# Reading the interface of a minibinder against a Leifsonia protein

Target sequence: MTYNEYLLEVRAGIDLDRPPRIAFDSVVAPYLLSQWFADRAKVAARRGGNYEITRRDESAVGRILDLVPNRRVLISWDPVQASHIVVPGSELEFFVEPTPTGSRIQAVWWKIPTPQTEPLTLDLTRRFERLREAVHRLPQPPSD

Starting binder: MSLEEEARRLAREFRRAGSHGERLRILRRLAELAGGSRVADRAFMEALFRFRSLINFAPVEEQDRLKAAYLELSRELFAAMDARVERERRRR

Backbone model:
């Protein structure tokens, strides 16, 4: 194993016409996660909570290392799992920031082996488009 | 020097820094500017992302300490951004 395999990160982002609370729900709430990230999700949205996603017959298990409501969730994927839907031992971090028109989600996926960076970037970018579609189907709250 | 010019200067210094100690000192200077403008908040955020990436090259025995600093400083950014957004909403 070369040290370069764990030193790269993947970045993706998307702008939403919804406030940060809704953007954050899209990365921690199972009913939204199931529309873009997986077929099913189980999430205990707190530090130390489990973060599990299932796609078809495969499940990926992670643990929330840190969570700041409406701003950040940091997930550590279990390094000893057979799942192919995440990179075992990697860390996935979602950031939510307010914007003048709503919010922005950025994902940074740390500790990605070099050969996996381009495929993961393409996949995550595609999934973020599905995220936006799912979120924009929700009723918009009253304006400020 | 404007707040935005200072933030850009600190961002350049961060990219040239040769040690994690120097990077942390610069990050704390960026934290003092956070909340003052979108430019300052963006500069701080990008420096934090770079810092986190570089921790993977640090000696194993230092990585937990550096990661704790990353998490602490990122929370300072989030608090500063929230305050700025609230001030901007009240002006409108």
């Amino acid at each position: 194993m070369t040290y370069n395999e764990y030193l790269l990160e993947v970045r993706a982002g998307i702008d939403l016409d919804r406030p940060p609370r809704i953007a954050f729900d899209s990365v921690v709430a199972p009913y939204l996660l199931s529309q873009w990230f997986a077929d099913r999700a189980k999430v205990a949205a707190r530090r130390g909570g489990n973060y599990e996603i299932t796609r078809r017959d495969e499940s990926a298990v992670g643990r929330i290392l840190d969570l700041v409501p409406n701003r950040r969730v940091l997930i550590s994927w279990d390094p000893v799992q057979a799942s192919h839907i995440v990179v075992p031992g990697s860390e996935l971090e979602f950031f939510v920031e307010p914007t003048p028109t709503g919010s922005r989600i950025q994902a940074v996926w740390w500790k990605i082996p070099t050969p996996q960076t381009e495929p993961l970037t393409l996949d995550l970018t595609r999934r973020f488009e599905r995220l936006r579609e799912a979120v924009h189907r929700l009723p918009q709250p009253p304006s400020d | 020097m404007s707040l935005e010019e200072e933030a850009r200067r600190l961002a350049r210094e961060f990219r040239r820094a040769g040690s994690h100690g120097e990077r942390l000192r610069i990050l704390r200077r960026l934290a003092e500017l956070a909340g003052g403008s979108r430019v300052a908040d963006r500069a701080f955020m990008e420096a934090l992302f770079r810092f986190r990436s570089l921790i993977n090259f640090a000696p194993v025995e230092e990585q937990d300490r550096l990661k704790a600093a990353y998490l602490e400083l990122s929370r300072e950014l989030f608090a500063a951004m929230d305050a700025r957004v609230e001030r901007e909403r009240r002006r409108r």

The target is an Activator of Hsp90 ATPase homologue 1/2-like C-terminal domain-containing protein from Leifsonia. The 92-residue binder lays its third and fourth helices across the target's strands. This site mixes nonpolar target residues, including V68, F95, V108 and W110, with charged ones such as R11, D66, R71, R72, E91, E93 and E97.

All structures and outcomes here are model predictions, not experimental results. Each step makes one substitution in the best design so far and is judged against that design.

## Helices 3 and 4 across the strands

Step 1. What does F78L, in helix 4, do to binding?

Result: Improvement, as predicted, and F78L is carried forward. Leucine keeps the phenylalanine's contacts with target V68, R71 and R72 but loses the one with target F95 in this model. Elsewhere, binder F49 gains target W110, and binder R38 leaves target P100. The smaller side chain may let the helices settle more comfortably.

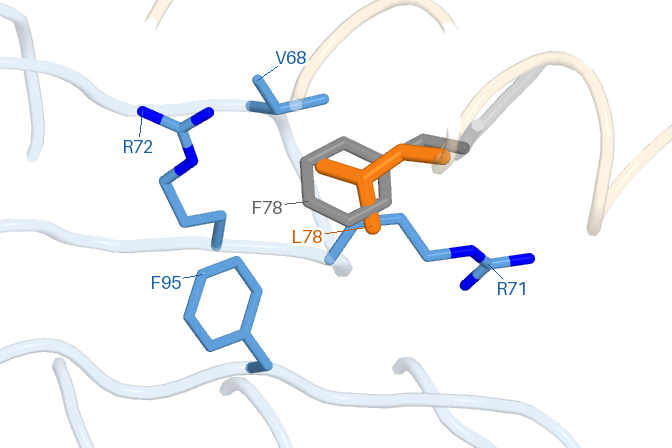
F78L beside target V68, R71, R72 and F95, with the old side chain gray, the new one orange and target residues blue. Throughout, dashed lines are the polar contacts of just the one model drawn; the text goes by what most predictions agree on, which may be fewer bonds.

Step 2. Would M45T, in helix 3, leave the binder holding the target any differently?

Result: Yes, far more weakly in the prediction, so M45 stays. Methionine only grazes target Q106, and threonine makes no lasting contact. So small a difference hardly explains the loss. Short, polar, beta-branched threonine may support the binder's own helical packing poorly.

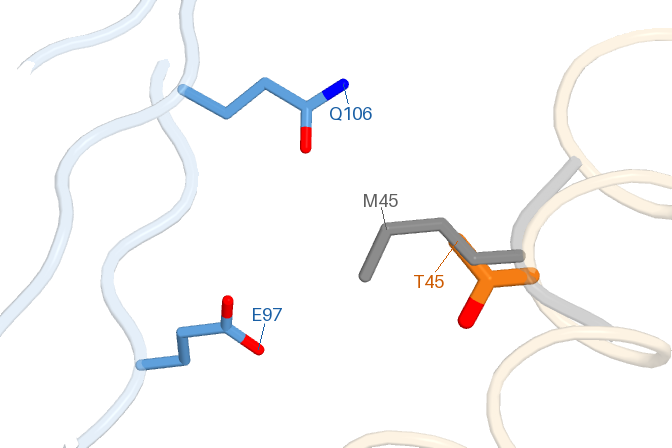
M45T with target E97 and Q106.

Step 3. Suppose M81W is introduced in helix 4. What happens to binding?

Result: It is predicted to improve, and M81W joins F78L in the best design so far. Methionine rests against target E97 alone, whereas tryptophan spreads over target F95, V96 and E97. Binder R84 also gains a salt bridge to target E97. The broad ring probably helps by covering more of this strand.

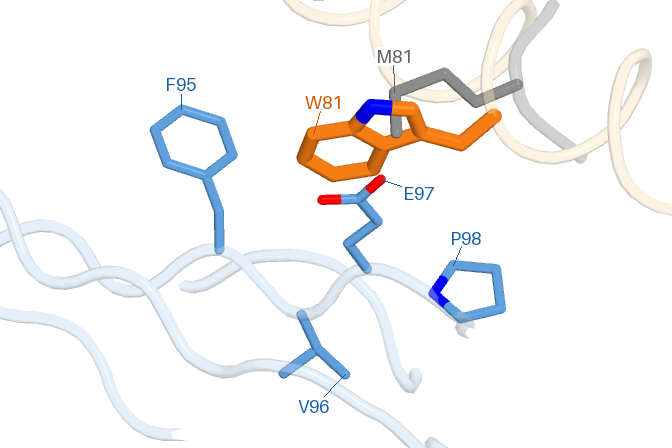
M81W with target F95, V96, E97 and P98.

Step 4. Can you say whether the binder attaches better after E46L, in helix 3?

Result: No, it attaches less well in the model, and E46 is retained. Glutamate forms a salt bridge with target R11, which leucine merely brushes. Binder R52 also ends up near the like charge of target K111. Losing the charge pair is the likeliest cost.

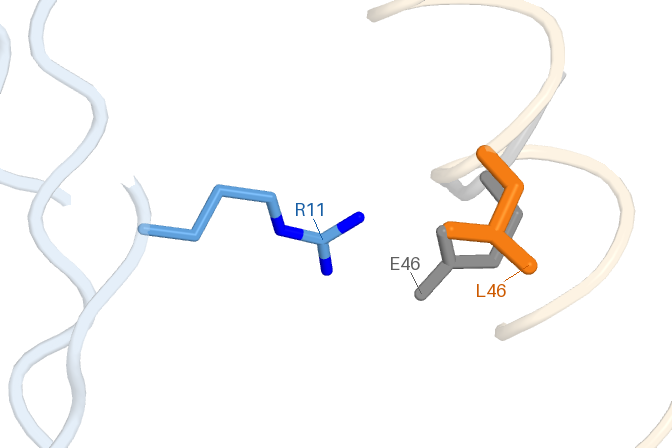
E46L with target R11.

## Helix 4 and the strands around target R72

Step 5. Is the S74W variant a stronger or a weaker candidate for binding?

Result: Much weaker, the prediction suggests, so S74 stays. Serine hydrogen-bonds to target R72, while the tryptophan variant cannot be placed reliably on the target. A bulky ring probably finds no room where a small hydroxyl already reaches the surface.

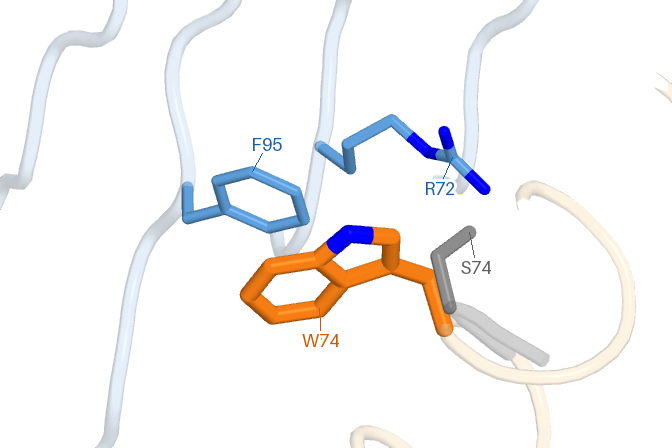
S74W laid onto the earlier design's pose, with target R72 and F95.

Step 6. If W81D is made, does binding suffer?

Result: Yes, predicted binding suffers badly, and W81 remains. Aspartate gains a salt bridge to target R71, and binder F57 picks up target L7. However, the packing on target F95, V96 and E97 disappears, along with the bridge from binder R84 to target E97. A new charge pair apparently cannot replace the ring's broad contact.

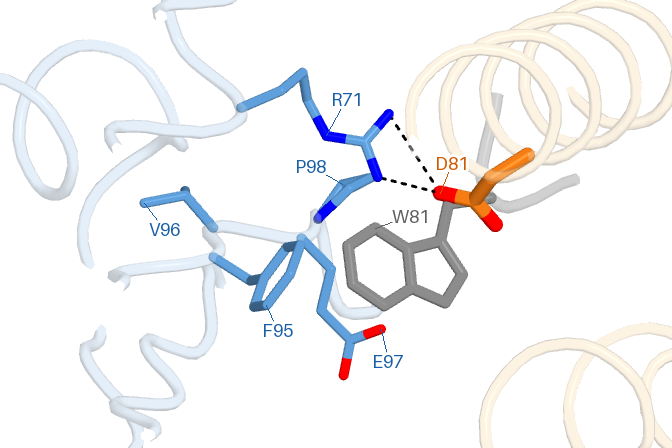
W81D with target R71, F95, V96, E97 and P98.

Step 7. Which word describes the effect of R75Q on binding?

Result: Decline, predicted to be steep, so R75 is kept. Arginine pairs with target D66 despite lying near positively charged target R72. Glutamine only skims target D66, V68 and R72. New contacts from binder R38 to target P100 and, through a backbone hydrogen bond, from binder L78 to target R71 do not compensate. The salt bridge seems to outweigh the nearby repulsion.

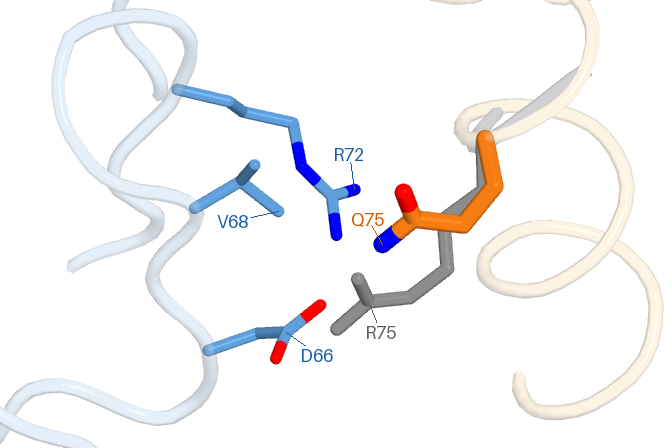
R75Q with target D66, V68 and R72.

## Helix 3 by the target's N-terminus and W110

Step 8. Does F57N make the binder bind any differently?

Result: No, modelled binding is essentially the same, and F57 stays. Phenylalanine lies against target N4 and L8. Asparagine meets target Y6 instead, while binder R38 gains target P100. This end of the target appears able to accommodate quite different side chains.

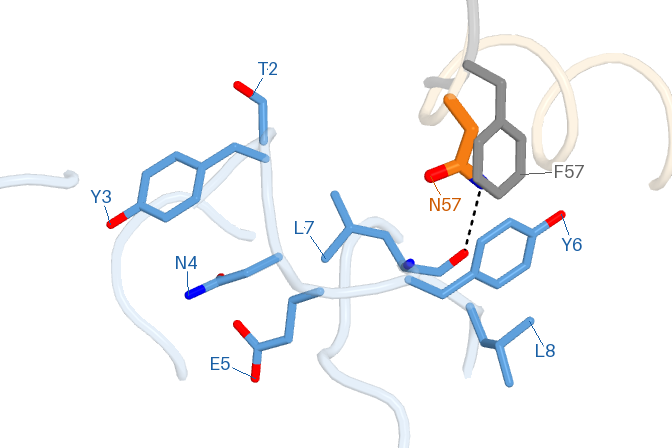
F57N with target residues T2 through L8.

Step 9. Suppose the binder carries R52N. What becomes of its binding?

Result: It is expected to weaken, so the substitution is dropped. Arginine both forms a salt bridge with target E91 and leans on target W110. Shorter, neutral asparagine keeps only the W110 contact, which points to the missing bridge as the cause.

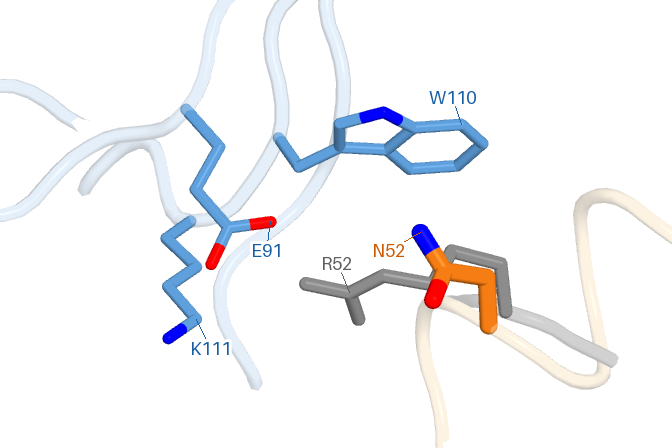
R52N with target E91, W110 and K111.

Step 10. Does the binder attach better after R52I?

Result: No, it is predicted to attach far less well, and R52 remains. No dependable binding arrangement emerges. Isoleucine, like asparagine, cannot form the bridge to target E91. Its larger penalty may come from putting a branched, nonpolar group among charged neighbours, though there are no contacts to confirm this.

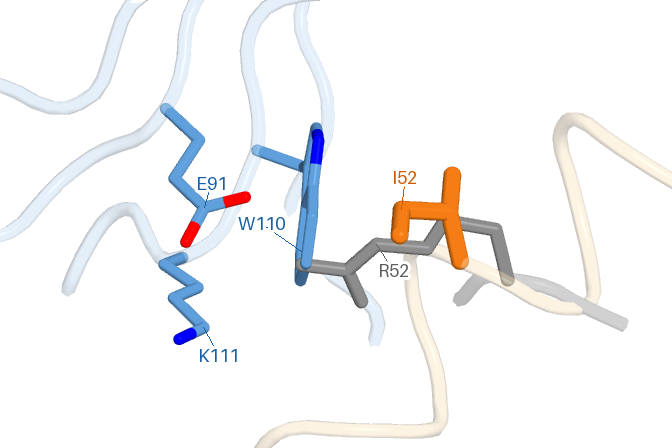
R52I with target E91, W110 and K111.

## Helix 4 along target E93 and E97

Step 11. Would Y70G make a stronger or a weaker candidate?

Result: Far weaker, by prediction, so Y70 is retained. Tyrosine both packs against target E93 and hydrogen-bonds to it. With glycine, the model finds no convincing position for the binder. Glycine cannot supply either side-chain interaction and may also loosen the helix, and this step cannot separate those effects.

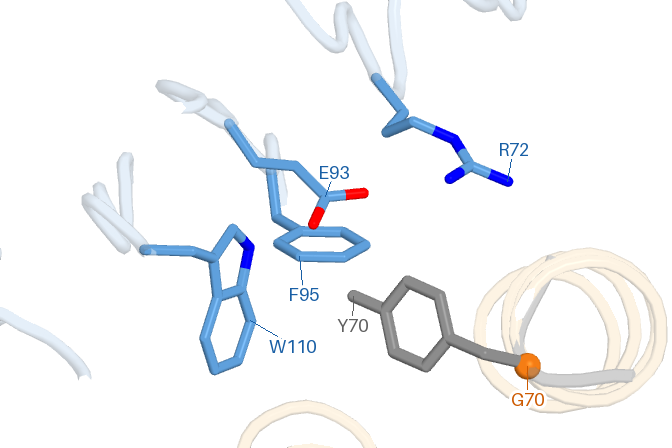
Y70G laid onto the earlier design's pose, with target R72, E93, F95 and W110.

Step 12. If R84K is made, does binding suffer?

Result: No, computed binding holds steady, and the design keeps R84. Lysine preserves the salt bridge to target E97, and a backbone hydrogen bond appears between binder L78 and target R71. Either long, positive side chain seems to serve.

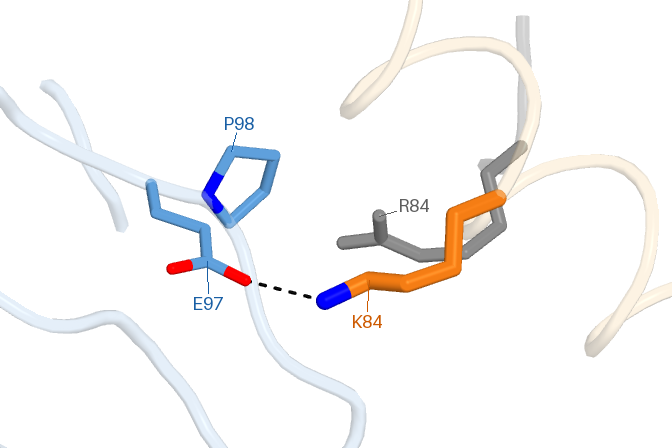
R84K with target E97 and P98.

## Helix 3 beside target Q106

Step 13. What is the consequence of M45N for binding?

Result: Decline, and a large one in the prediction, so M45 stays. Methionine only lightly touches target R11 and Q106, yet the asparagine variant has no trustworthy placement. As with threonine, a short polar residue may undermine the packing or stability of helix 3.

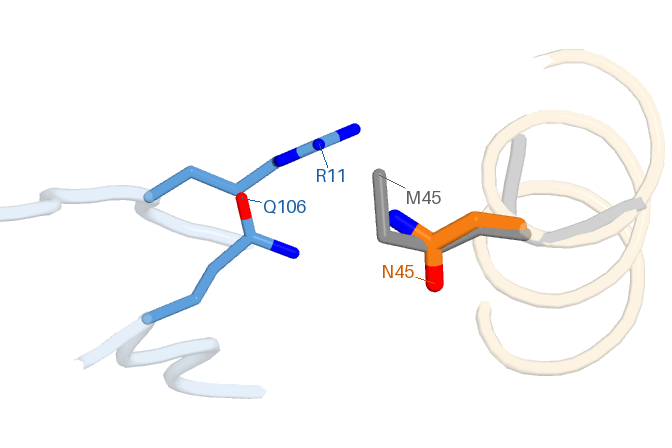
M45N laid onto the earlier design's pose, with target R11 and Q106.

Step 14. Would M45L change how well the binder holds the target?

Result: No, predicted binding is about the same, and the substitution is not adopted. Leucine just reaches target Q106, while binder L78 gains target R72 and binder W81 loses target F95. Together, the variants at binder position 45 suggest a need for a sizeable, helix-friendly hydrophobic residue, even with little direct target contact.

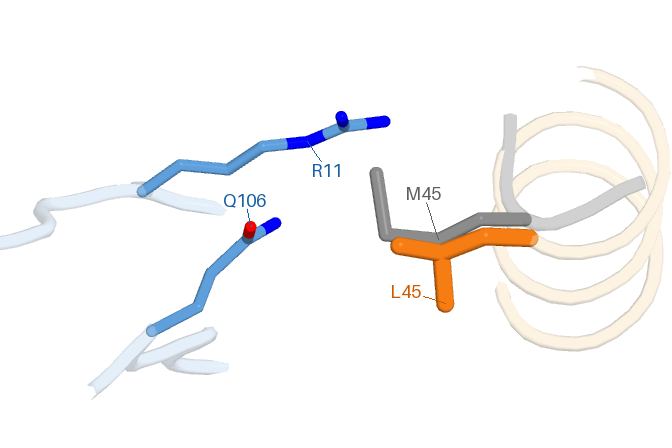
M45L with target R11 and Q106.

## The flanks near target L74 and E9

Step 15. Suppose L71W is introduced in helix 4. How does binding respond?

Result: It is predicted to weaken greatly, so binder L71 stays. Tryptophan packs against target D66, R72 and L74, which leucine scarcely reaches. Binder R50 gains a salt bridge to target E9, and binder L78 a backbone hydrogen bond to target R71. But binder R75 loses its bridge to target D66, and binder Y70 and L78 lose their packing on target E93 and V68, respectively. The added bulk probably displaces more valuable interactions than it creates.

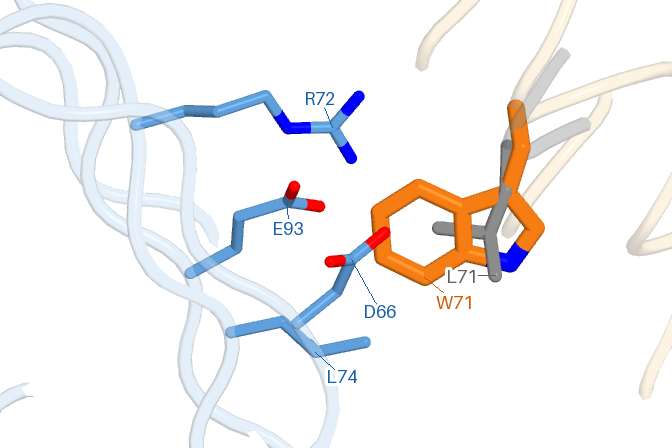
L71W with target D66, R72, L74 and E93.

Step 16. Can you tell whether S53K, in helix 3, makes the binder attach better?

Result: No, it attaches about as before in the model, and S53 is kept. Serine hydrogen-bonds to target E9, whereas lysine makes only glancing contact with target L7, L8, E9 and W110. That hydrogen bond appears dispensable, and the new positive charge forms no steady salt bridge.

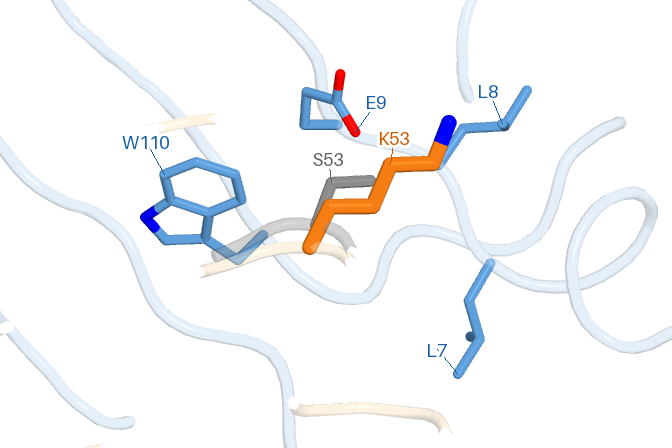
S53K with target L7, L8, E9 and W110.

## The whole interface

The best design overall is F78L+M81W. It is predicted to bind far better than the starting binder, and its interface is modelled with confidence.

Final binder: MSLEEEARRLAREFRRAGSHGERLRILRRLAELAGGSRVADRAFMEALFRFRSLINFAPVEEQDRLKAAYLELSRELLAAWDARVERERRRR

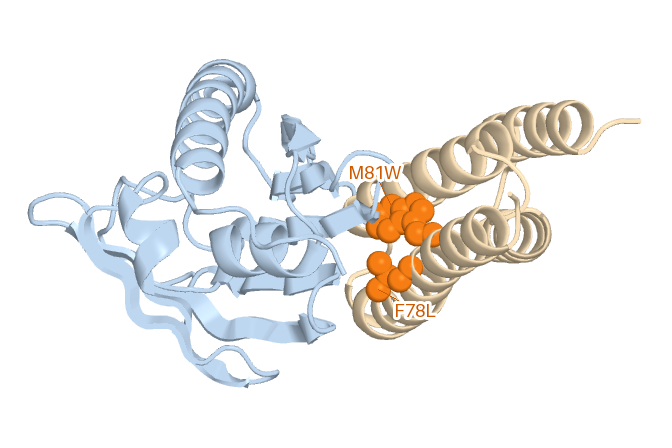
The final complex, with the target pale blue, the binder pale orange and the side chains changed by F78L+M81W as orange spheres.

On binder helix 4, the predictions favor matching side-chain size to the available space. Tryptophan suits position 81, over target F95, V96 and E97, while leucine does better than phenylalanine at 78. They also favor tyrosine at 70 for target E93, small serine at 74 for target R72, and leucine over tryptophan at 71.

Across both helices, the predictions favor complementary charges: binder E46 with target R11, binder R52 with target E91, binder R75 with target D66, and arginine or lysine at binder position 84 with target E97. Binder position 45 does best with methionine or leucine, while 53 and 57 tolerate the substitutions tried. Binder F49 covers target R11, F95, V108 and W110, though no step tests its importance.

The binder changes to avoid, on these predictions, are bulky rings at 71 or 74, short polar residues at 45, glycine at 70, aspartate at 81, and neutral replacements for the charges at 46, 52 and 75.